Q: The target is a MliC family protein from Bacteroidota: MANKILVIAMLTVLFLNSCKETPTQESAENTTSETFKNGVDDIVTSTFTDKDGKKLELTFNNTKGTATLSLNGETIELVAQKSASGIWYKNENYELRGKGNDIQLTKDGNVIFEHQDDKVNVEAKNNLGDVLNMTFNNTEGTVKAYLNGGAQIDLVEEKAASGIWYKNDHYELRGKGDNYTLKKDGKTVFNN

The starting minibinder is: SEEERLEERLRRLQEELTELQTSLQEEESSSSPNEDKIQRLKFQIAQAKKNIKDTQEELAQFQ

Predicted starting complex, target first:
């Protein structure tokens, strides 16, 4: 019998001086929070690409509550707003909103950058009264499937010569045209 | 209570952050890392961190 005791050792030393070159960030993969807070702002940088291939790099400073971006050589700083979910940052001219993997940047009410995953919802029915609901995320190469309103089945795309092919350890979804076959452990559980 | 609801939300958000950070580490350590997945995980980490901070600030009002 293995006792797994998760002990989070918080070592709180606050020496954040963001204008000094604090030489190293200390990565403590298994002891999470204390090292990241000592003397260094909590920063995450992420890059997005819109449908036209335009890139946007965003730097989120959670310590200062800011999101910073560069647009046409200009550095723009946005201030965090409280939101029920996702993120919301703005200044006088710009507003950045995000949720999940989707993000939108507006300038004076006009969308100037947007990334949205390409999602397609499909419902397949057969003559036995079964219903298979599927949400394909074409950007991630994944599908979420629900047989007869059942538990969520998460599958990952495989390369197929034609049609679609998604699987995980227990399920396989194949389809072409309007026809879909879902197998569980080699047995067909839906076919139309 | 509202305070208990916020404490539960904070705990769930902290668990989510840990899972996201683990997933990012696994992807960055992969023999063939997927850069798009890395950027998406980083964005989700940023979201979780902001939501944790907002929830902690709400909880501070019960002091």
């Amino acid at each position: 019998m293995a006792n797994k005791i998760l002990v989070i050792a918080m070592l709180t030393v606050l020496f954040l001086n963001s204008c000094k070159e604090t030489p190293t960030q200390e990565s403590a993969e298994n002891t999470t929070s204390e090292t990241f807070k000592n003397g260094v702002d909590d920063i995450v940088t992420s890059t997005f690409t819109d449908k036209d291939g335009k890139k946007l790099e965003l730097t989120f400073n959670n310590t200062k509550g800011t999101a910073t971006l560069s647009l046409n050589g200009e550095t723009i700083e946005l201030v965090a707003q409280k939101s029920a979910s996702g993120i919301w940052y703005k200044n006088e001219n710009y507003e950045l909103r995000g949720k999940g993997n989707d993000i939108q940047l507006t300038k004076d009410g006009n969308v100037i950058f947007e990334h949205q995953d390409d999602k397609v919802n499909v419902e397949a029915k057969n003559n036995l009264g079964d219903v298979l609901n599927m949400t394909f995320n074409n950007t991630e190469g994944t599908v979420k499937a629900y047989l007869n309103g059942g538990a969520q089945i998460d599958l990952v795309e495989e390369k197929a010569a034609s049609g679609i092919w998604y699987k995980n350890d227990h399920y396989e979804l194949r389809g072409k045209g309007d026809n879909y076959t879902l197998k569980k452990d080699g047995k067909t559980v839906f076919n139309n | 209570s509202e305070e208990e609801r916020l404490e539960e939300r904070l705990r769930r958000l902290q668990e989510e952050l840990t899972e996201l950070q683990t997933s990012l580490q696994e992807e960055e350590s992969s023999s063939s890392p997927n850069e798009d997945k890395i950027q998406r995980l980083k964005f989700q980490i940023a979201q979780a961190k902001k939501n944790i901070k907002d929830t902690q600030e709400e909880l501070a009002q019960f002091q």

A: All structures here are modelled, so every effect on binding is a prediction, not a measurement.

Q: Lys42, in the binder's second helix, rests against target Val44. How does isoleucine in its place alter recognition?

A: Predicted recognition worsens, and the placement becomes uncertain. A branched, oily side chain may suit this spot less than flexible, charged lysine.

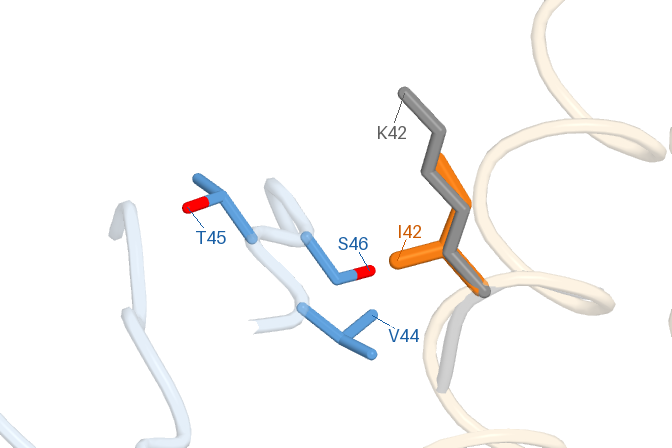
Isoleucine in place of Lys42 near target Val44, Thr45 and Ser46, with old side chains gray, new ones orange and target residues blue. These views use one predicted model apiece and draw its polar contacts as dashes; the text follows the consensus of the predictions, so the two can differ.

Q: Binder Gln39 hydrogen-bonds to target Thr47's backbone and, through its own backbone, to target Ser46. Is glutamate in its place deleterious?

A: Yes, in the prediction, which yields no reliable arrangement. Glutamate lacks the amide's hydrogen-bond donor, which this target strand may need.

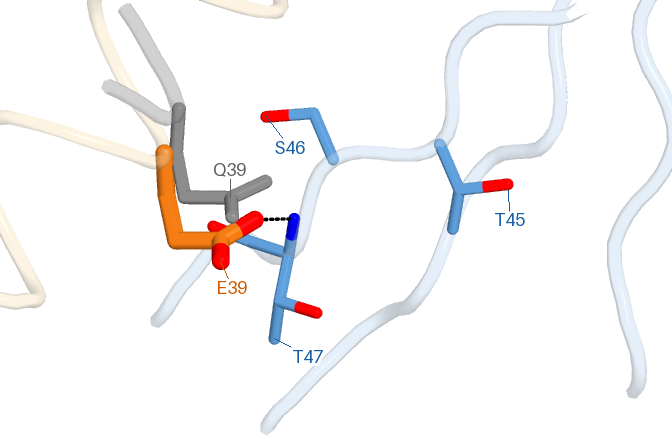
Glutamate in place of Gln39, beside target Ser46 and Thr47.

Q: Binder Phe43 sits among target Phe48, Phe60, Ile87, Gly100, Asn101 and Ile103, while binder Gln44 hydrogen-bonds to that asparagine. Would asparagine in place of Phe43, with tyrosine in place of Gln44, be a gain or a loss?

A: A predicted loss, with the docking in doubt. Asparagine seems ill-suited to a greasy pocket, but this mutant cannot separate the two edits.

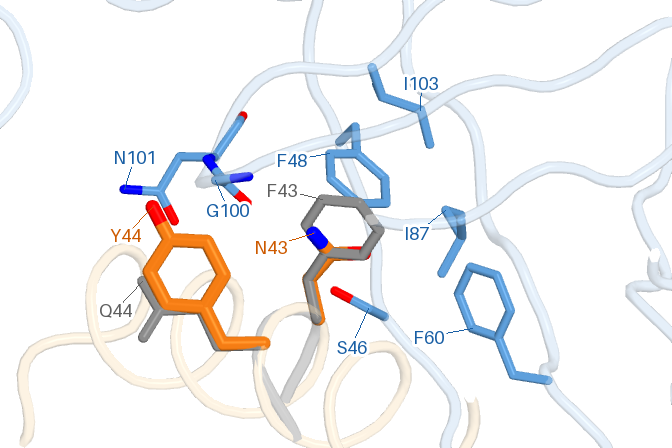
Asparagine in place of Phe43 and tyrosine in place of Gln44, near target Phe48, Phe60 and Asn101.

Q: Binder Lys50 lies against target Ile87 and Tyr89 and hydrogen-bonds to target Gln81's backbone. With asparagine in its place, would binding suffer?

A: No, predicted binding improves, and this becomes the parent. Asparagine only grazes target Asn62, Ala80, Gly86, Ile87 and Tyr89. Binder Gln39 gains packing against target Thr47, while binder Lys49 loses a hydrogen bond to target Asn62. These contacts don't explain the improvement.

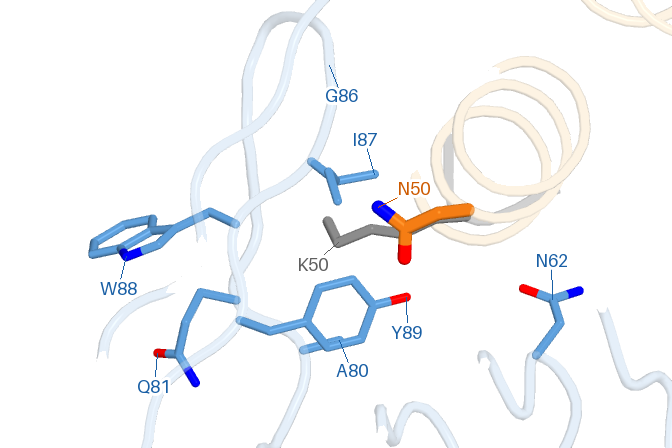
Asparagine in place of Lys50, near target Gln81, Ile87 and Tyr89.

Q: Binder Gln39 now both hydrogen-bonds to and leans on the target's Ser46–Thr47 stretch. How does lysine in its place alter recognition?

A: Predicted recognition worsens sharply, with no dependable fit. Since either charge fares poorly, the neutral amide probably matters.

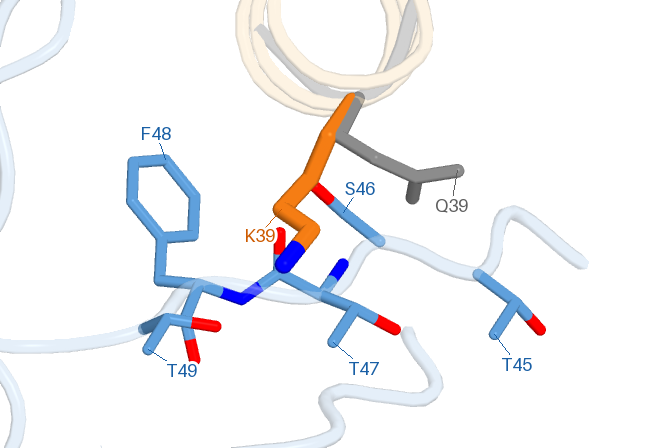
Lysine in place of Gln39, near target Ser46, Thr47 and Phe48.

Q: Is glutamate deleterious in place of binder Asn50, which brushes the target around Ile87 and Tyr89?

A: Yes, severely so in the model, and the binder's position is unclear. A negative charge may be costly beside these nonpolar groups and backbone carbonyls.

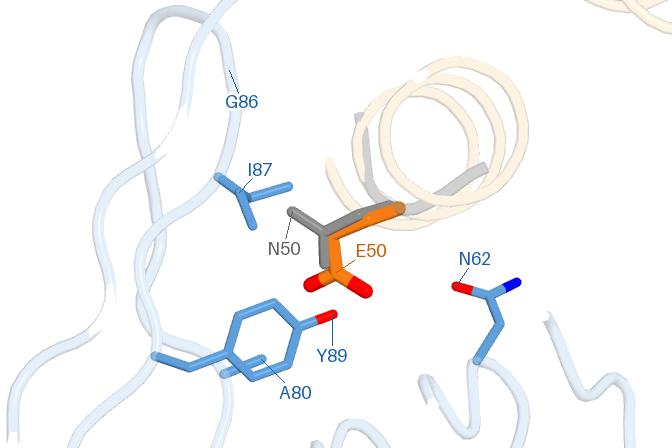
Glutamate in place of Asn50, near target Ala80, Ile87 and Tyr89.

Q: Would arginine in place of binder Gln44, which hydrogen-bonds to target Asn101, be a gain or a loss?

A: A large predicted gain, making this the parent. Arginine lies against target Gly100 and forms a salt bridge with target Glu140. Its length and positive charge probably let it span the gap between these loops.

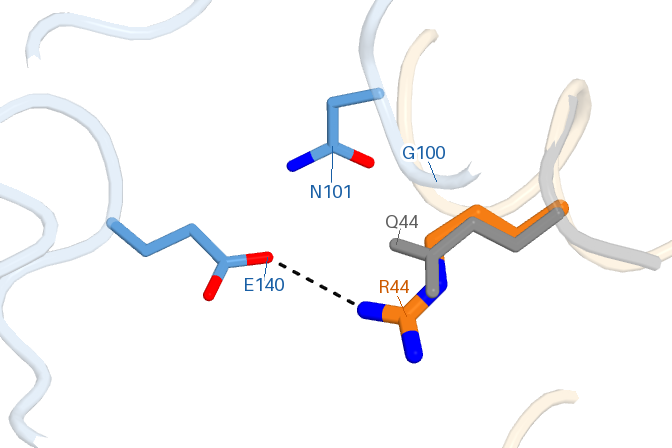
Arginine in place of Gln44, with target Gly100, Asn101 and Glu140.

Q: If tyrosine stood in place of binder Arg44, which contacts target Gly100 and Glu140, would binding suffer?

A: Yes, predicted binding suffers greatly, and no trustworthy complex emerges. Tyrosine offers bulk but no charge, suggesting that covering the loop is insufficient.

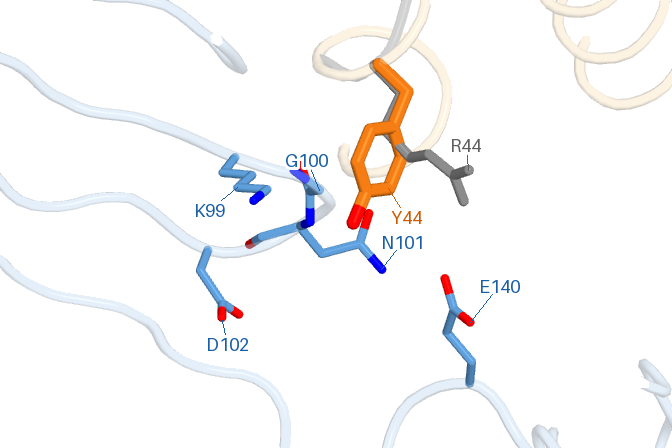
Tyrosine in place of Arg44, near target Gly100, Asn101 and Glu140.

Q: How does asparagine in place of that same salt-bridging Arg44 alter recognition?

A: Predicted recognition is much worse, and the placement doubtful. Short and neutral, asparagine presumably cannot reach target Glu140.

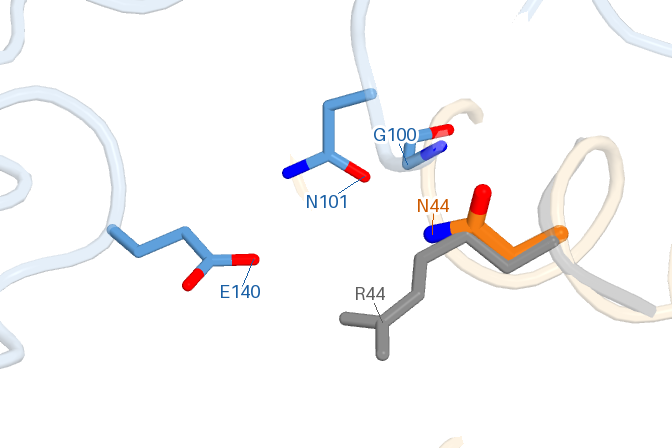
Asparagine in place of Arg44, near target Gly100 and Glu140.

Q: Binder Arg40 touches target Phe48, Asn101 and His115, hydrogen-bonding to the histidine. Is aspartate in its place deleterious?

A: Yes, strongly, by a prediction that leaves the docking unresolved. Aspartate is much shorter, and nearby target Asp117 and Glu140 may repel it.

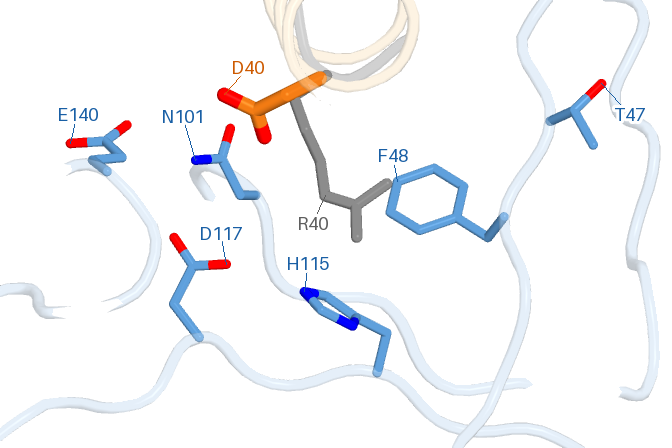
Aspartate in place of Arg40, near target Phe48, His115, Asp117 and Glu140.

Q: Binder Lys42 now rests on target Thr45. Would tyrosine in its place be a gain or a loss?

A: A large predicted loss, without a convincing arrangement. As with isoleucine, losing charge or flexibility may hurt, though lysine's modest contact hardly explains so much.

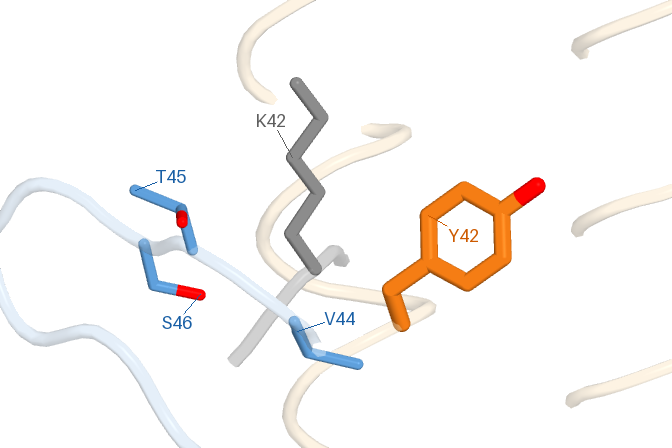
Tyrosine in place of Lys42, beside target Val44, Thr45 and Ser46.

Q: Binder Phe43 nestles against target Phe48, Phe60, Ile87, Gly98, Asn101 and Ile103. With leucine in its place, would binding suffer?

A: Yes, predicted binding drops steeply. Leucine keeps the other contacts but misses target Ile87 and Gly98. Binder Lys42 also leaves target Thr45, and binder Asp54 loses its salt bridge to target Lys82. Leucine probably underfills the pocket.

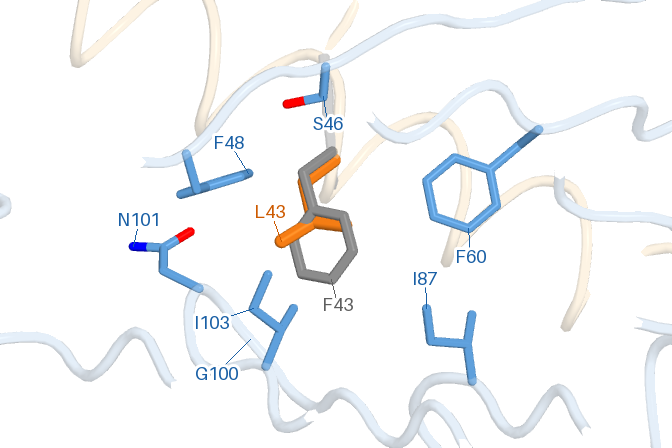
Leucine in place of Phe43, among target Phe48, Phe60, Ile87 and Ile103.

Q: Binder Gln47 lies along target Ile87 and Lys99 and hydrogen-bonds to target Gly100's backbone. How does leucine in its place alter recognition?

A: Predicted recognition worsens. Leucine preserves the packing but cannot make the hydrogen bond, the likely cost. Binder Arg44 gains contact with target Asn101, while binder Phe43 loses target Gly98.

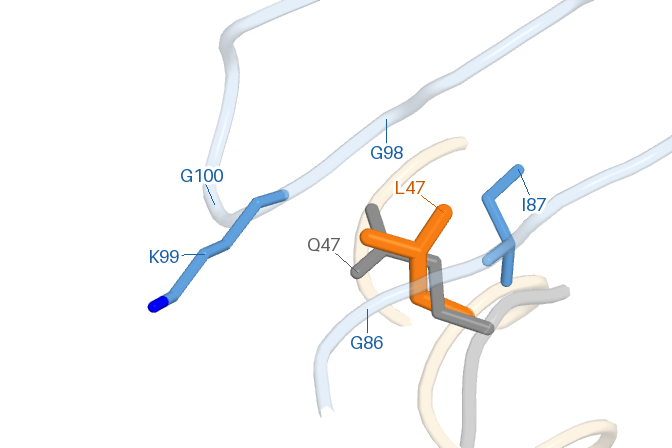
Leucine in place of Gln47, near target Ile87, Lys99 and Gly100.

Q: Glu19, in the binder's first helix, has no steady target contact, and binder Asn50 skims target Ile87 and Tyr89. Is arginine in place of Glu19, with lysine in place of Asn50, deleterious?

A: No, the pair is predicted to be advantageous and becomes the parent. The binder shifts, and Lys50 regains its packing and its bond to target Gln81's backbone, while Arg19 makes no lasting contact. Binder Lys49 bonds to target Asn62 again, but the binder's Lys42 contact and Asp54 salt bridge disappear. Neither edit can take the credit alone, especially as asparagine previously beat lysine.

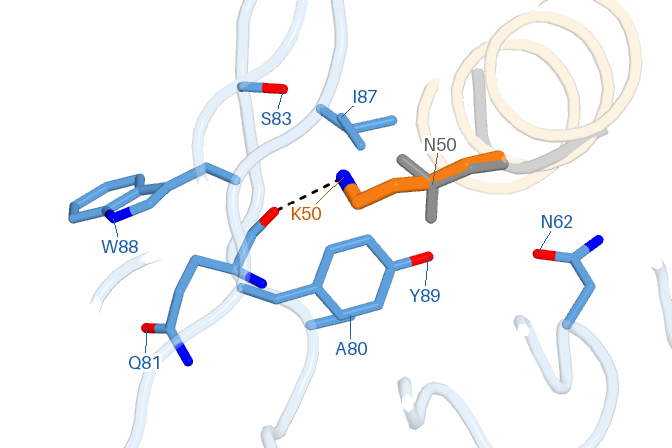
Lysine in place of Asn50, with target Gln81, Ile87 and Tyr89.

Q: Would tryptophan in place of binder Phe43, in the pocket around target Phe48 and Phe60, be a gain or a loss?

A: A large predicted loss. Tryptophan touches target Ser46, Phe48, Phe60, Ile87 and Ile103, but the binder moves. Binder Arg9, Arg40 and Asn51 gain contacts, while Gln39 loses its hold on target Ser46 and Thr47. The larger ring seems to fit only by displacing the helix.

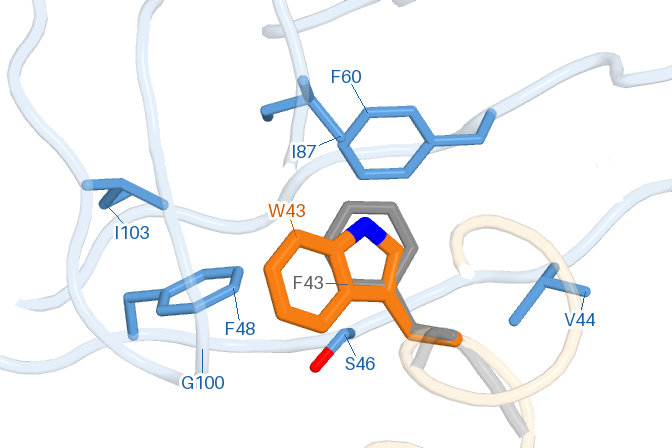
Tryptophan in place of Phe43, among target Ser46, Phe48, Phe60 and Ile87.

Q: Binder Gln39 holds target Ser46 and Thr47, and binder Ala46 sits against target Val44 and Phe60. With tyrosine in place of Gln39 and threonine in place of Ala46, would binding suffer?

A: Yes, predicted binding suffers heavily, and the fit is uncertain. Losing the amide or crowding alanine's niche could each be responsible.

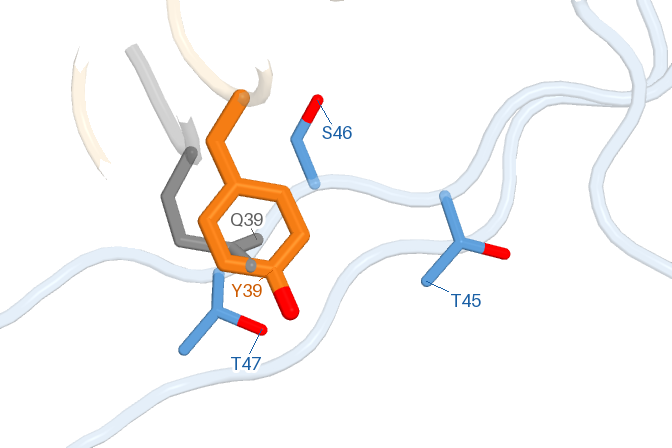
Tyrosine in place of Gln39, beside target Thr45, Ser46 and Thr47.

Q: How does methionine in place of the binder's pocket-filling Phe43 alter recognition?

A: Predicted recognition worsens greatly. Like leucine, methionine reaches target Phe48, Phe60, Asn101 and Ile103 but misses Ile87 and Gly98. The binder shifts, with its Gln47 settling against target Gly100 and its Arg40 leaving target Phe48. The pocket apparently selects for shape as well as hydrophobicity.

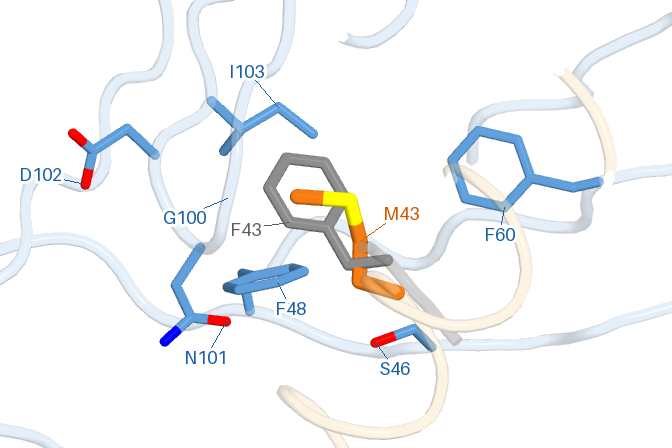
Methionine in place of Phe43, near target Phe48, Phe60 and Ile103.

Q: Which design is best overall?

A: The one with arginine in place of both Glu19 and Gln44, and lysine back at position 50. It is predicted to bind far better than the start, with a confidently modelled interface.

Its sequence is: SEEERLEERLRRLQEELTRLQTSLQEEESSSSPNEDKIQRLKFRIAQAKKNIKDTQEELAQFQ

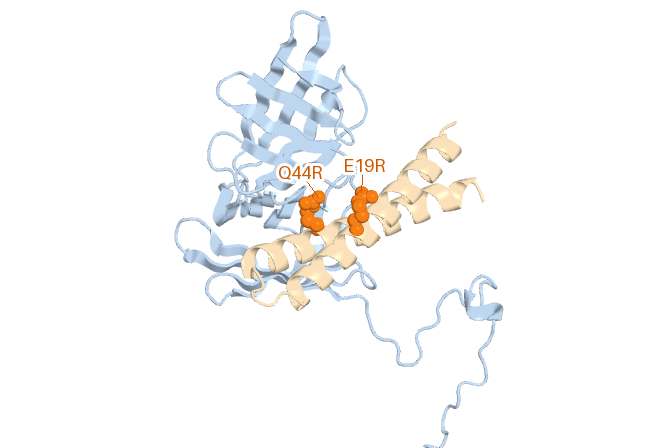
The final complex, with the target pale blue, the binder pale orange and side chains that differ from the start as orange spheres.

Q: What does this target want from a binder?

A: The predictions favor a helix that seats Phe43 in the target's hydrophobic pocket, with Arg44 reaching target Glu140. They favor glutamines at binder positions 39 and 47 for backbone hydrogen bonds, and keeping Arg40 and Lys42. Binder position 50 accepts lysine or asparagine, depending on context.

Small Ala46 fits against target Val44 and Phe60, and binder Lys49 and Glu57 pair with target Asp42 and Lys82, though none of the three is tested alone.

The predictions disfavor smaller or larger residues at binder position 43, neutral ones at 44, acids at 40 or 50, either charge at 39, and hydrophobic replacements at 42 or 47.